Target: Abi-like family protein from Hyphomonas (the sequence may be one domain of it): MLYDKPPTSGDEQISLLKGRGLVCADEALVRRWLVTVGYYRLSAYWLPYELPPPVGQTRSKTFAPDTPFESIVDIYTFDRQLRLLVTEAIER

Starting binder, a minibinder of 76 residues: QSRIDRILEKIKELFKKFIEKHGPEDVQEKLEKALEEIVKDFKKESDGDDDEDLKKLDKLLRKLIKAVFKEFAGSR

Predicted starting complex, target first:
Amino acid sequence: MLYDKPPTSGDEQISLLKGRGLVCADEALVRRWLVTVGYYRLSAYWLPYELPPPVGQTRSKTFAPDTPFESIVDIYTFDRQLRLLVTEAIER
Amino acid sequence: QSRIDRILEKIKELFKKFIEKHGPEDVQEKLEKALEEIVKDFKKESDGDDDEDLKKLDKLLRKLIKAVFKEFAGSR
């Protein structure tokens, strides 16, 4: 499991995600996001794109077919945009 | 138009743009319906008091994100 063995580099993390079926068309972009946001923080946003877990397990650790990394970035960015919008509204 | 109504319009616009970019058509339809229900419920709970309604916006945002996770997890 990923929590038992921290990844040592962005390239190792990309290889792991690709092995699980994530589509990483622009690997330089993927590496940049992994470095700037962090693997484990981003992982919270890719859980919805994993196939359903087998009965009795918490995760499948396998991405649904044709899941692009950009979709994960989009949901992360969306969550951030919503939070900023409400914060700005409260301050006015 | 109230401050809350203007904010809700911006949230709906942002959420609809997100929906258009993501998922198969059935997921998009479910998220559109979820958006309508979440906003409808928020307006039913709103009394027009700006300060209390602003605090309820955080609950609305959590419901929206939860709806996204639910439908994406269920769309496989």

Every structure and every binding effect described here was computed; nothing was measured.

## Mutant 1: position 7

The first substitution put phenylalanine in place of Ile7. This residue sits on the binder's first helix, where its side chain rested against Ala89 of the target.

The mutant was predicted to be strongly deleterious, and the starting design remained the best design so far. The modelled complex was too uncertain for new contacts to be read. The likely reason is size: a large aromatic ring may not fit where a mid-sized aliphatic chain met a small alanine.

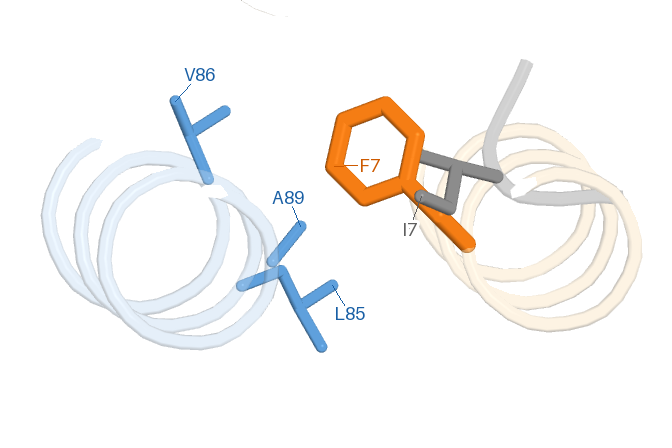
Phenylalanine (orange) in place of Ile7 (gray) on the binder, with target residues Leu85, Val86 and Ala89 in blue. Throughout, dashed lines are the polar contacts of just the one model drawn; a bond that most other predictions lack is treated as absent in the text.

## Mutant 2: positions 7, 14 and 65

Three substitutions came together: phenylalanine in place of Ile7, phenylalanine in place of Leu14, and lysine in place of Ile65. On the binder's first helix, Ile7 met the target's Ala89 and Leu14 lay against Phe78, Gln81 and Leu82. Ile65, on the third helix, touched the target's Phe78, Asp79 and Leu82.

Predicted affinity was lower, so nothing was carried forward. Again no trustworthy interface emerged. The lysine probably placed a charge among largely greasy neighbors, but the three changes cannot be separated.

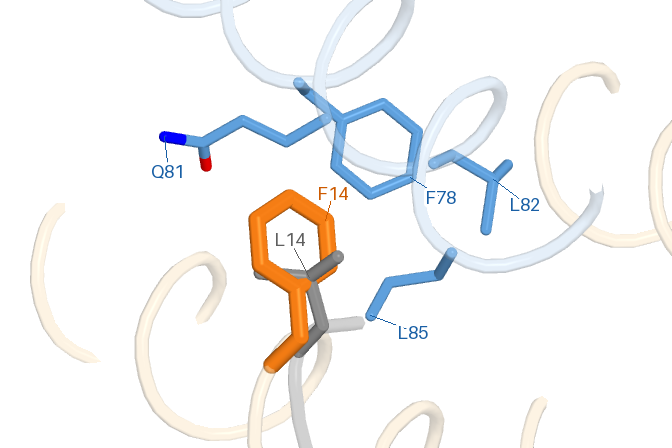
Phenylalanine in place of the binder's Leu14, near target residues Phe78, Gln81, Leu82 and Leu85.

## Mutant 3: positions 3, 50 and 76

This mutant carried lysine in place of Arg3, glutamic acid in place of Asp50, and glutamine in place of Arg76. Arg3 hydrogen-bonded to the backbone of the target's Ala89 and Arg92 and also lay against Arg92. Asp50 had no lasting contact with the target, while Arg76, at the binder's tail end, leaned on the target's Tyr49.

The set was predicted to be neutral, and the best design so far stayed as it was. Lys3 kept both backbone hydrogen bonds and now rested on Ala89; Gln76 still met Tyr49. The preserved contacts are consistent with the small effect, since lysine, like arginine, is long and positively charged.

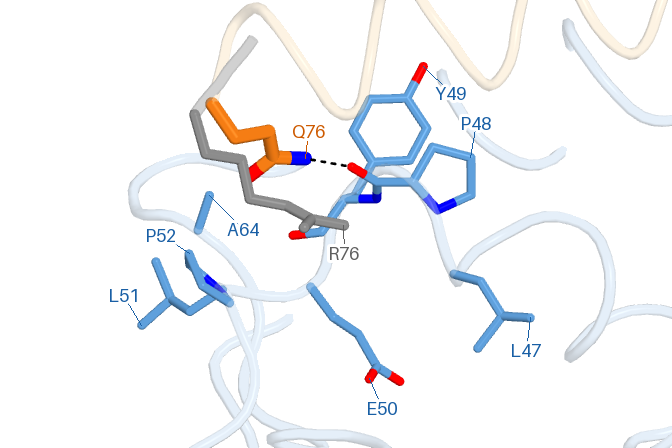
Glutamine in place of the binder's Arg76, with target residues Leu47, Pro48, Tyr49, Glu50, Leu51, Pro52 and Ala64.

## Mutant 4: positions 3, 15 and 69

Here histidine stood in place of Arg3, glutamine in place of Phe15, and histidine in place of Phe69. Arg3 made the backbone hydrogen bonds to the target's Ala89 and Arg92. Phe15 lay against the target's Phe78, and Phe69, on the third helix, against Pro48.

The combination was predicted to be damaging and was not kept. Its modelled interface was too unsure to interpret. Two aromatic, water-avoiding side chains had given way to more polar ones, which probably weakened the greasy contacts, though the share of each substitution is unknown.

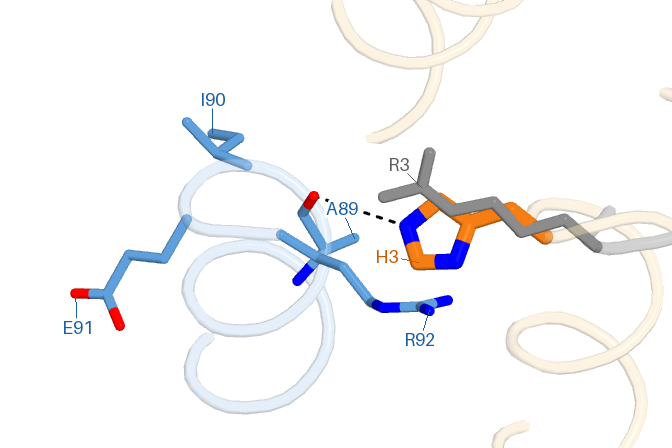
Histidine in place of the binder's Arg3, near target residues Ala89, Ile90, Glu91 and Arg92.

## Mutant 5: positions 61, 73 and 76

Valine in place of Leu61 was combined with serine in place of Ala73 and glutamine in place of Arg76. Leu61 touched the target's Leu82 and Val86 from the third helix. Ala73 only grazed Pro48, and Arg76 lay against Tyr49.

The mutant was predicted to be tolerated, with no real change, and the best design so far was retained. Val61 still reached the target's Leu82 but no longer Val86; Ser73 grazed Pro48 as before; Gln76 had no stable partner. Leu14 also lost its contact with Phe78. These losses do not explain why the prediction held steady.

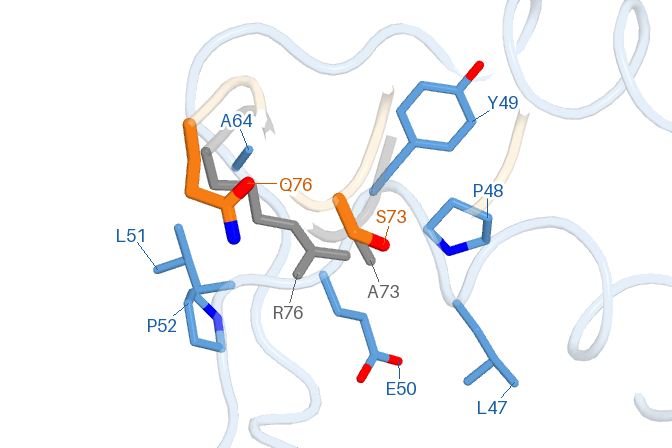
Glutamine in place of Arg76 and serine in place of Ala73 on the binder, with target residues Leu47, Pro48, Tyr49, Glu50, Leu51, Pro52 and Ala64.

## Mutant 6: position 58

A single substitution placed glutamine in place of Asp58, on the binder's third helix. The aspartic acid had no lasting contact with the target.

It was predicted to be beneficial, and glutamine at 58 was carried forward in the new best design so far. Gln58 made no stable contact either, but the whole binder shifted. Arg3 now hydrogen-bonded to the backbone of the target's Glu88 instead of Ala89, Ile4 reached Ala89, and Ile7 reached Leu85, while Leu61 drew away from Leu82 and Val86. Removing a negative charge may have helped indirectly; the contacts do not settle it.

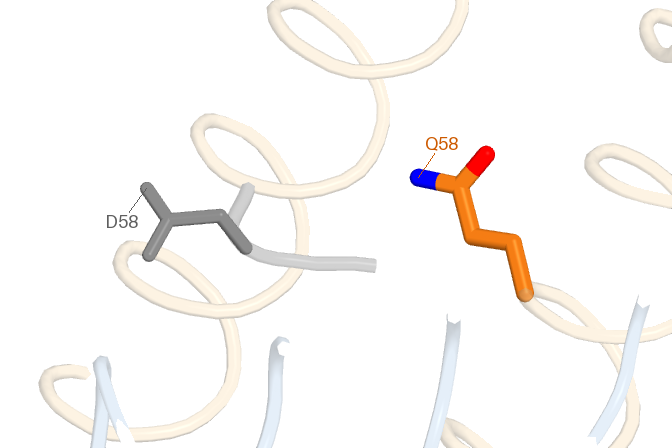
Glutamine in place of the binder's Asp58, with the old binder laid onto the new pose and no target residue close enough to be drawn.

## Mutant 7: positions 11, 37 and 61

The next mutant had valine in place of Ile11, proline in place of Glu37, and methionine in place of Leu61. Ile11, on the first helix, lay against the target's Leu82 and Leu85. Glu37, on the second helix, lightly brushed Arg83, and Leu61 did the same to Leu82 and Val86.

Predicted affinity was far lower, and the best design so far stood. No dependable pose was left to inspect. Proline commonly disrupts helices, so the change at 37 is a plausible contributor, but it was never tested alone.

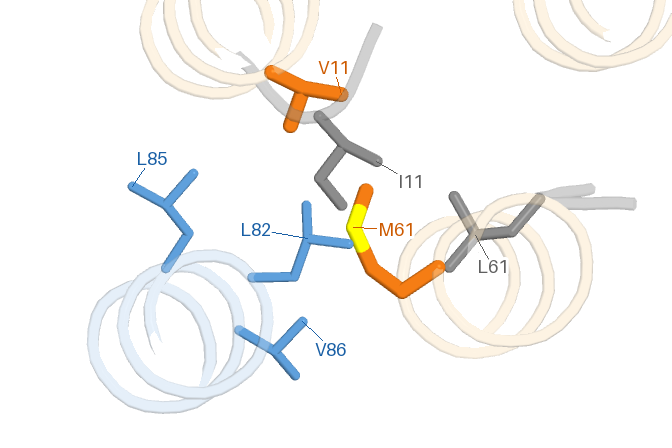
Valine in place of Ile11 and methionine in place of Leu61 on the binder, near target residues Leu82, Leu85 and Val86.

## Mutant 8: position 73

Serine in place of Ala73 was now made by itself. In the shifted pose, this third-helix alanine had no lasting contact with the target.

The change was predicted to be neutral and was not adopted. Ser73 likewise found no stable partner. The binder's Asp41 lost its contact with the target's Arg83, with no visible effect on the prediction. A small side chain had replaced another small one away from the target, which fits the result.

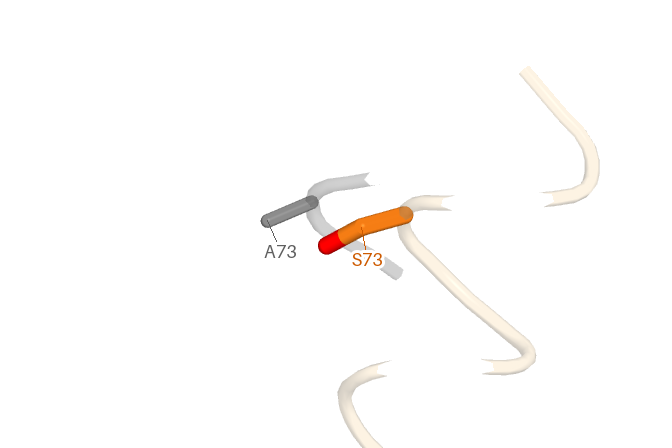
Serine in place of the binder's Ala73, with no target residue close enough to be drawn.

## Mutant 9: positions 3, 14 and 37

Tryptophan in place of Arg3, lysine in place of Leu14, and glycine in place of Glu37 were introduced together. Arg3 held its hydrogen bond to the backbone of the target's Glu88, Leu14 lay against Phe78 and Gln81, and Glu37 brushed Arg83.

The trio was predicted to be deleterious, leaving the best design so far unchanged. Trp3 rested on Ala89 without the old hydrogen bond, Lys14 touched Gln81 and Leu85, and Gly37 touched nothing steadily. The pose moved: Leu61 regained Leu82 and Val86, but Ile4 and Ile7 lost contacts. A charged lysine probably suits this mostly greasy patch poorly, though the other two changes may share the blame.

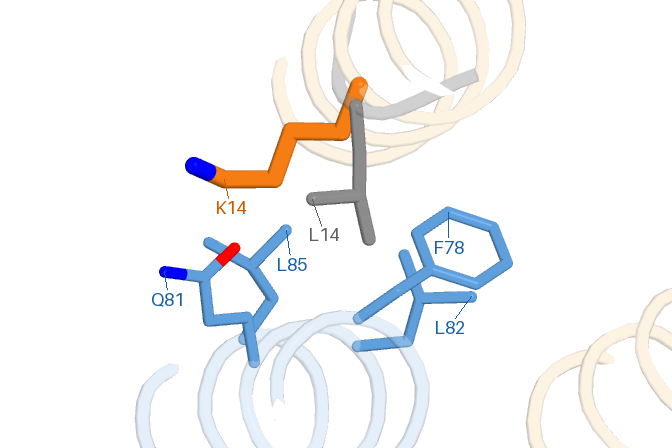
Lysine in place of the binder's Leu14, with target residues Phe78, Gln81, Leu82 and Leu85.

## Mutant 10: positions 14, 34 and 50

This time arginine took the place of Leu14, alongside histidine in place of Ala34 and glutamic acid in place of Asp50. Leu14 lay against the target's Phe78 and Gln81. Ala34, on the second helix, grazed Ile75, Phe78 and Asp79, and Asp50 rested on Ile90.

Predicted affinity was lower, and none of the three was kept. Arg14 gained a hydrogen bond to the target's Gln81 and touched Leu82, but lost Phe78; His34 and Glu50 had no stable contacts. The binder shifted as well. The new hydrogen bond evidently did not offset the rest, perhaps because arginine is also charged in a largely nonpolar setting.

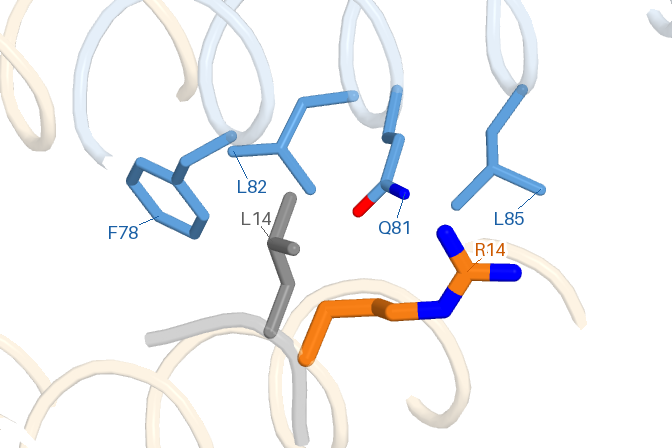
Arginine in place of the binder's Leu14, near target residues Phe78, Gln81, Leu82 and Leu85.

## Mutant 11: positions 3 and 15

Two first-helix substitutions were paired: glutamine in place of Arg3 and methionine in place of Phe15. Arg3 hydrogen-bonded to the backbone of the target's Glu88, and Phe15 lay against Phe78.

The pair was predicted to be damaging, so the best design so far was unchanged. Gln3 now hydrogen-bonded to Arg92 and rested against it, while Met15 still met Phe78. Loss of the positive charge at 3, or of the aromatic ring at 15, could be responsible; the contacts do not say which.

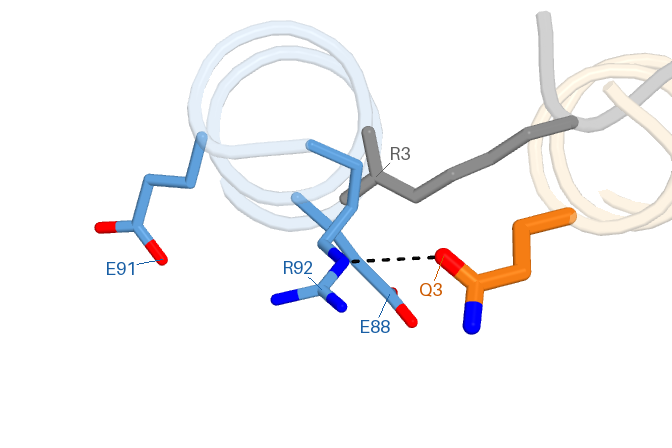
Glutamine in place of the binder's Arg3, with target residues Glu88, Glu91 and Arg92.

## Mutant 12: positions 3, 61 and 65

Lysine in place of Arg3 was joined by valine in place of Leu61 and methionine in place of Ile65. Arg3 bonded to the backbone of the target's Glu88. Leu61 only skimmed Leu82 and Val86, and Ile65 had no lasting contact in this pose.

The set was predicted to be advantageous, and all three substitutions entered the new best design so far. Lys3 kept the hydrogen bond and also lay against Glu88, a sensible neighbor for a positive charge. Val61 and Met65 had no stable contacts, and Asp41 lost Arg83. The contacts therefore leave much of the gain unexplained.

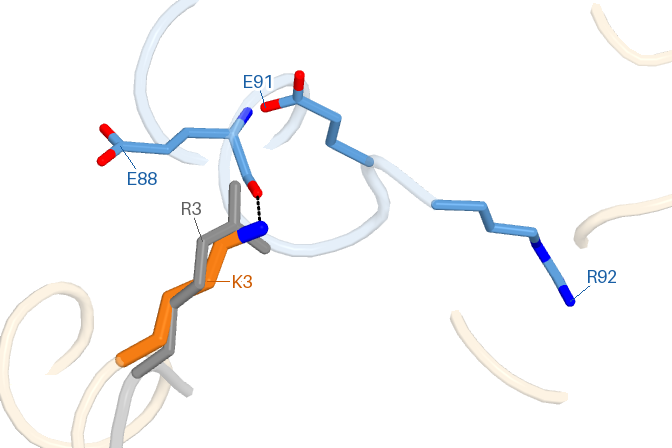
Lysine in place of the binder's Arg3, near target residues Glu88, Glu91 and Arg92.

## Mutant 13: positions 22, 51 and 76

Asparagine in place of His22, leucine in place of Asp51, and glutamine in place of Arg76 formed the next set. His22, on the first helix, touched the target's Ser71 and Asp74 and hydrogen-bonded to Asp74. Neither Asp51 nor Arg76 had a lasting contact.

Predicted affinity was higher, and all three were carried forward in the new best design so far. Gln76 now hydrogen-bonded to the backbone of the target's Pro48 and met Tyr49, Glu50 and Ala64. Asn22 kept only its contact with Asp74, and Leu51 touched nothing steadily. The binder shifted, giving Lys10 a salt bridge with Glu88. The new polar contacts may have helped, but no single change can be credited.

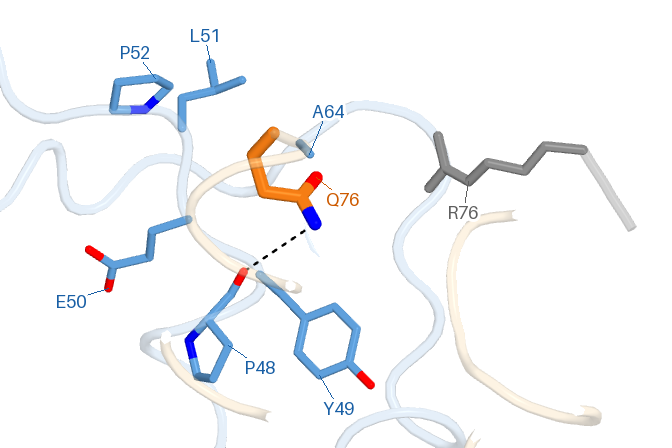
Glutamine in place of the binder's Arg76, with the old binder laid onto the new pose and target residues Pro48, Tyr49, Glu50, Leu51, Pro52 and Ala64.

## Mutant 14: position 14

Phenylalanine in place of Leu14 was made alone. The leucine lay against the target's Phe78, Gln81 and Leu82.

It was predicted to be strongly deleterious and was rejected. Phe14 still met Phe78 and Gln81, exchanging Leu82 for Leu85, but Gln76 lost its hydrogen bond to the backbone of Pro48 and its contact with Glu50. The bulkier ring may fit less well; the contacts alone do not account for so large a drop.

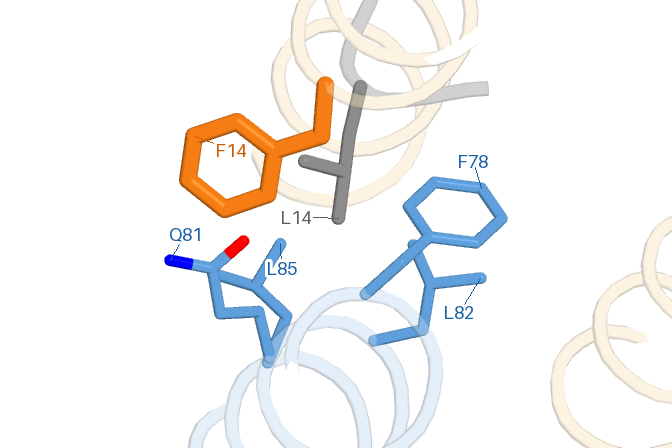
Phenylalanine in place of the binder's Leu14, with target residues Phe78, Gln81, Leu82 and Leu85.

## Mutant 15: positions 7 and 18

Valine in place of Ile7 was paired with tyrosine in place of Phe18. Ile7 lay against the target's Leu85, Glu88 and Ala89; Phe18 met Asp74, Ile75 and Phe78.

The pair was predicted to be beneficial, and both changes were kept in the new best design so far. Val7 touched Leu85 and Ala89 only lightly. Tyr18 held all three of its predecessor's contacts, and its ring with a polar hydroxyl plausibly suits a site that mixes greasy residues with an aspartic acid. Elsewhere Gln58 gained Ile90, while Lys10 lost its salt bridge with Glu88.

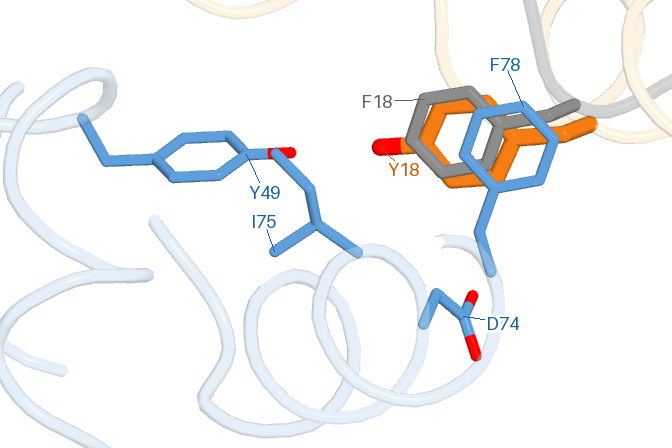
Tyrosine in place of the binder's Phe18, near target residues Tyr49, Asp74, Ile75 and Phe78.

## Mutant 16: position 73

Serine in place of Ala73 was tried alone in the updated design, where the alanine grazed the target's Pro48.

The mutant was predicted to be neutral, and alanine stayed. Ser73 grazed Leu47 as well as Pro48. So light a contact offers a small side chain little to gain or lose.

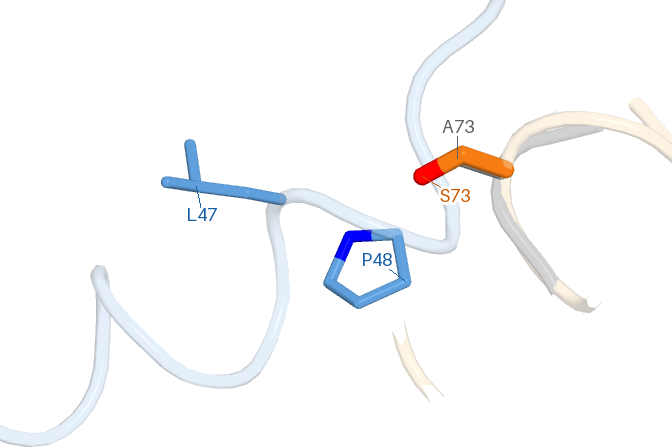
Serine in place of the binder's Ala73, with target residues Leu47 and Pro48.

## Mutant 17: positions 11, 22 and 69

Tyrosine in place of Ile11, glutamine in place of Asn22, and glutamine in place of Phe69 were combined. Ile11 lay against the target's Leu82, Asn22 grazed Ser71 and Asp74, and Phe69 met Tyr45, Pro48 and Ile75.

The combination was predicted to be severely damaging, and the best design so far was unaffected. The model gave no reliable interface. Polar glutamine probably makes a poor substitute for Phe69 among those neighbors, although the other two changes cannot be cleared.

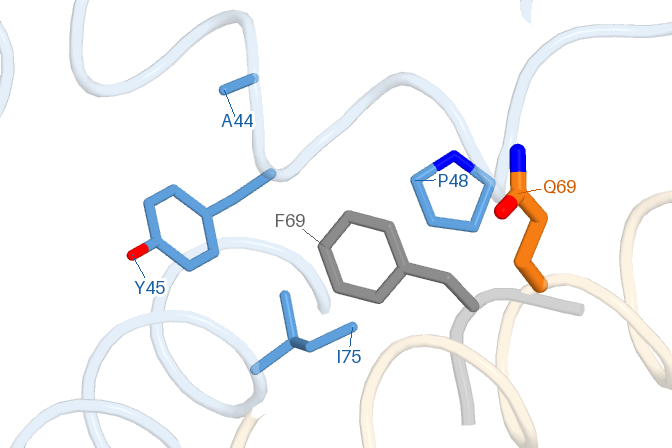
Glutamine in place of the binder's Phe69, laid onto the earlier design's pose, with target residues Ala44, Tyr45, Pro48 and Ile75.

## Mutant 18: positions 7, 15 and 57

Alanine in place of Val7 came with methionine in place of Phe15 and methionine in place of Leu57. Val7 made light contact with the target's Leu85 and Ala89, Phe15 lay against Phe78, and Leu57, on the third helix, against Val86.

Predicted affinity was far lower, and all three were dropped. Ala7 grazed only Ala89, while both methionines kept their predecessors' contacts. Lys3 lost its hydrogen bond to the backbone of Ala89, and Gln76 its bond to that of Pro48. Alanine's smaller size may have cost some contact, but the cause remains shared.

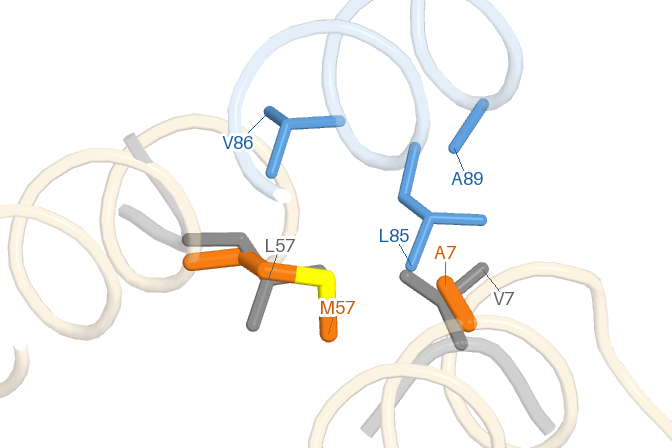
Alanine in place of Val7 and methionine in place of Leu57 on the binder, near target residues Leu85, Val86 and Ala89.

## Mutant 19: position 55

The last substitution was histidine in place of Lys55, a third-helix residue with no lasting contact with the target.

It was predicted to be neutral and was not adopted. His55 also had no stable partner, in keeping with a position that takes little direct part in binding.

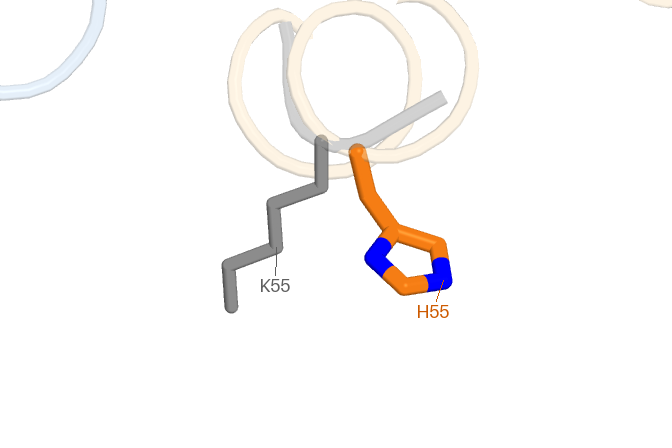
Histidine in place of the binder's Lys55, with no target residue close enough to be drawn.

## The best design overall

Mutant 15 finished as the best design, with predicted affinity far higher than that of the starting binder. It differs by Lys3, Val7, Tyr18, Asn22, Leu51, Gln58, Val61, Met65 and Gln76.

Final binder: QSKIDRVLEKIKELFKKYIEKNGPEDVQEKLEKALEEIVKDFKKESDGDDLEDLKKLQKLVRKLMKAVFKEFAGSQ

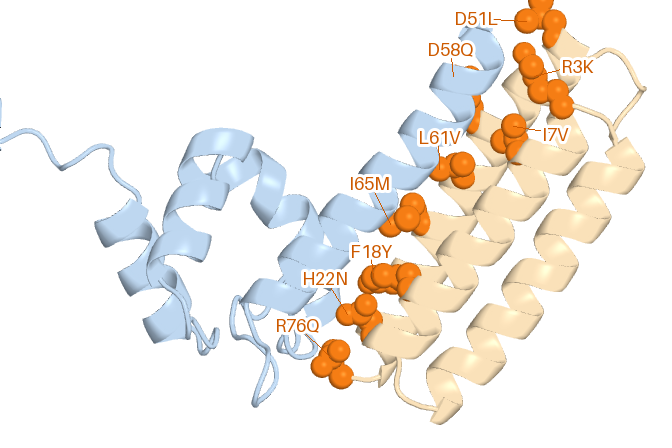
The whole final complex, with the target in pale blue, the binder in pale orange, and side chains that differ from the start shown as orange spheres.

## What this target wants from a binder

The predictions favor a largely greasy first helix with polar or charged residues near its ends. Position 14 is the clearest case: leucine suits the target's Phe78, Gln81 and Leu82, phenylalanine alone was predicted to be strongly deleterious, and lysine and arginine appeared only in losing sets. At position 7, phenylalanine alone also fared badly. Isoleucine and valine both appeared in improved designs, while alanine belonged to a losing set.

An aromatic residue is favored at 15, against Phe78, and at 69, against Tyr45, Pro48 and Ile75. Every replacement tried there lost, though always in company. Position 18 accepted tyrosine within a winning pair. Isoleucine at 11 and leucine at 57 are best kept, on similarly shared evidence.

Position 3 seems to want a long, positively charged side chain that can reach the target's backbone around Glu88 to Arg92. Lysine was tolerated in one set and part of a gain in another; histidine, tryptophan and glutamine came only with losses. At the other end of the interface, glutamine at 76 can reach Pro48, Tyr49 and Glu50, but its benefit depended on the surrounding design or its companions.

Contacts are not the whole story. Glutamine at 58 helped on its own without first touching the target, whereas serine at 73 and histidine at 55 changed little. The predictions advise against bulky rings at 7 and 14, and counsel caution with charge at 14, polar replacements at 15 and 69, and proline in the second helix.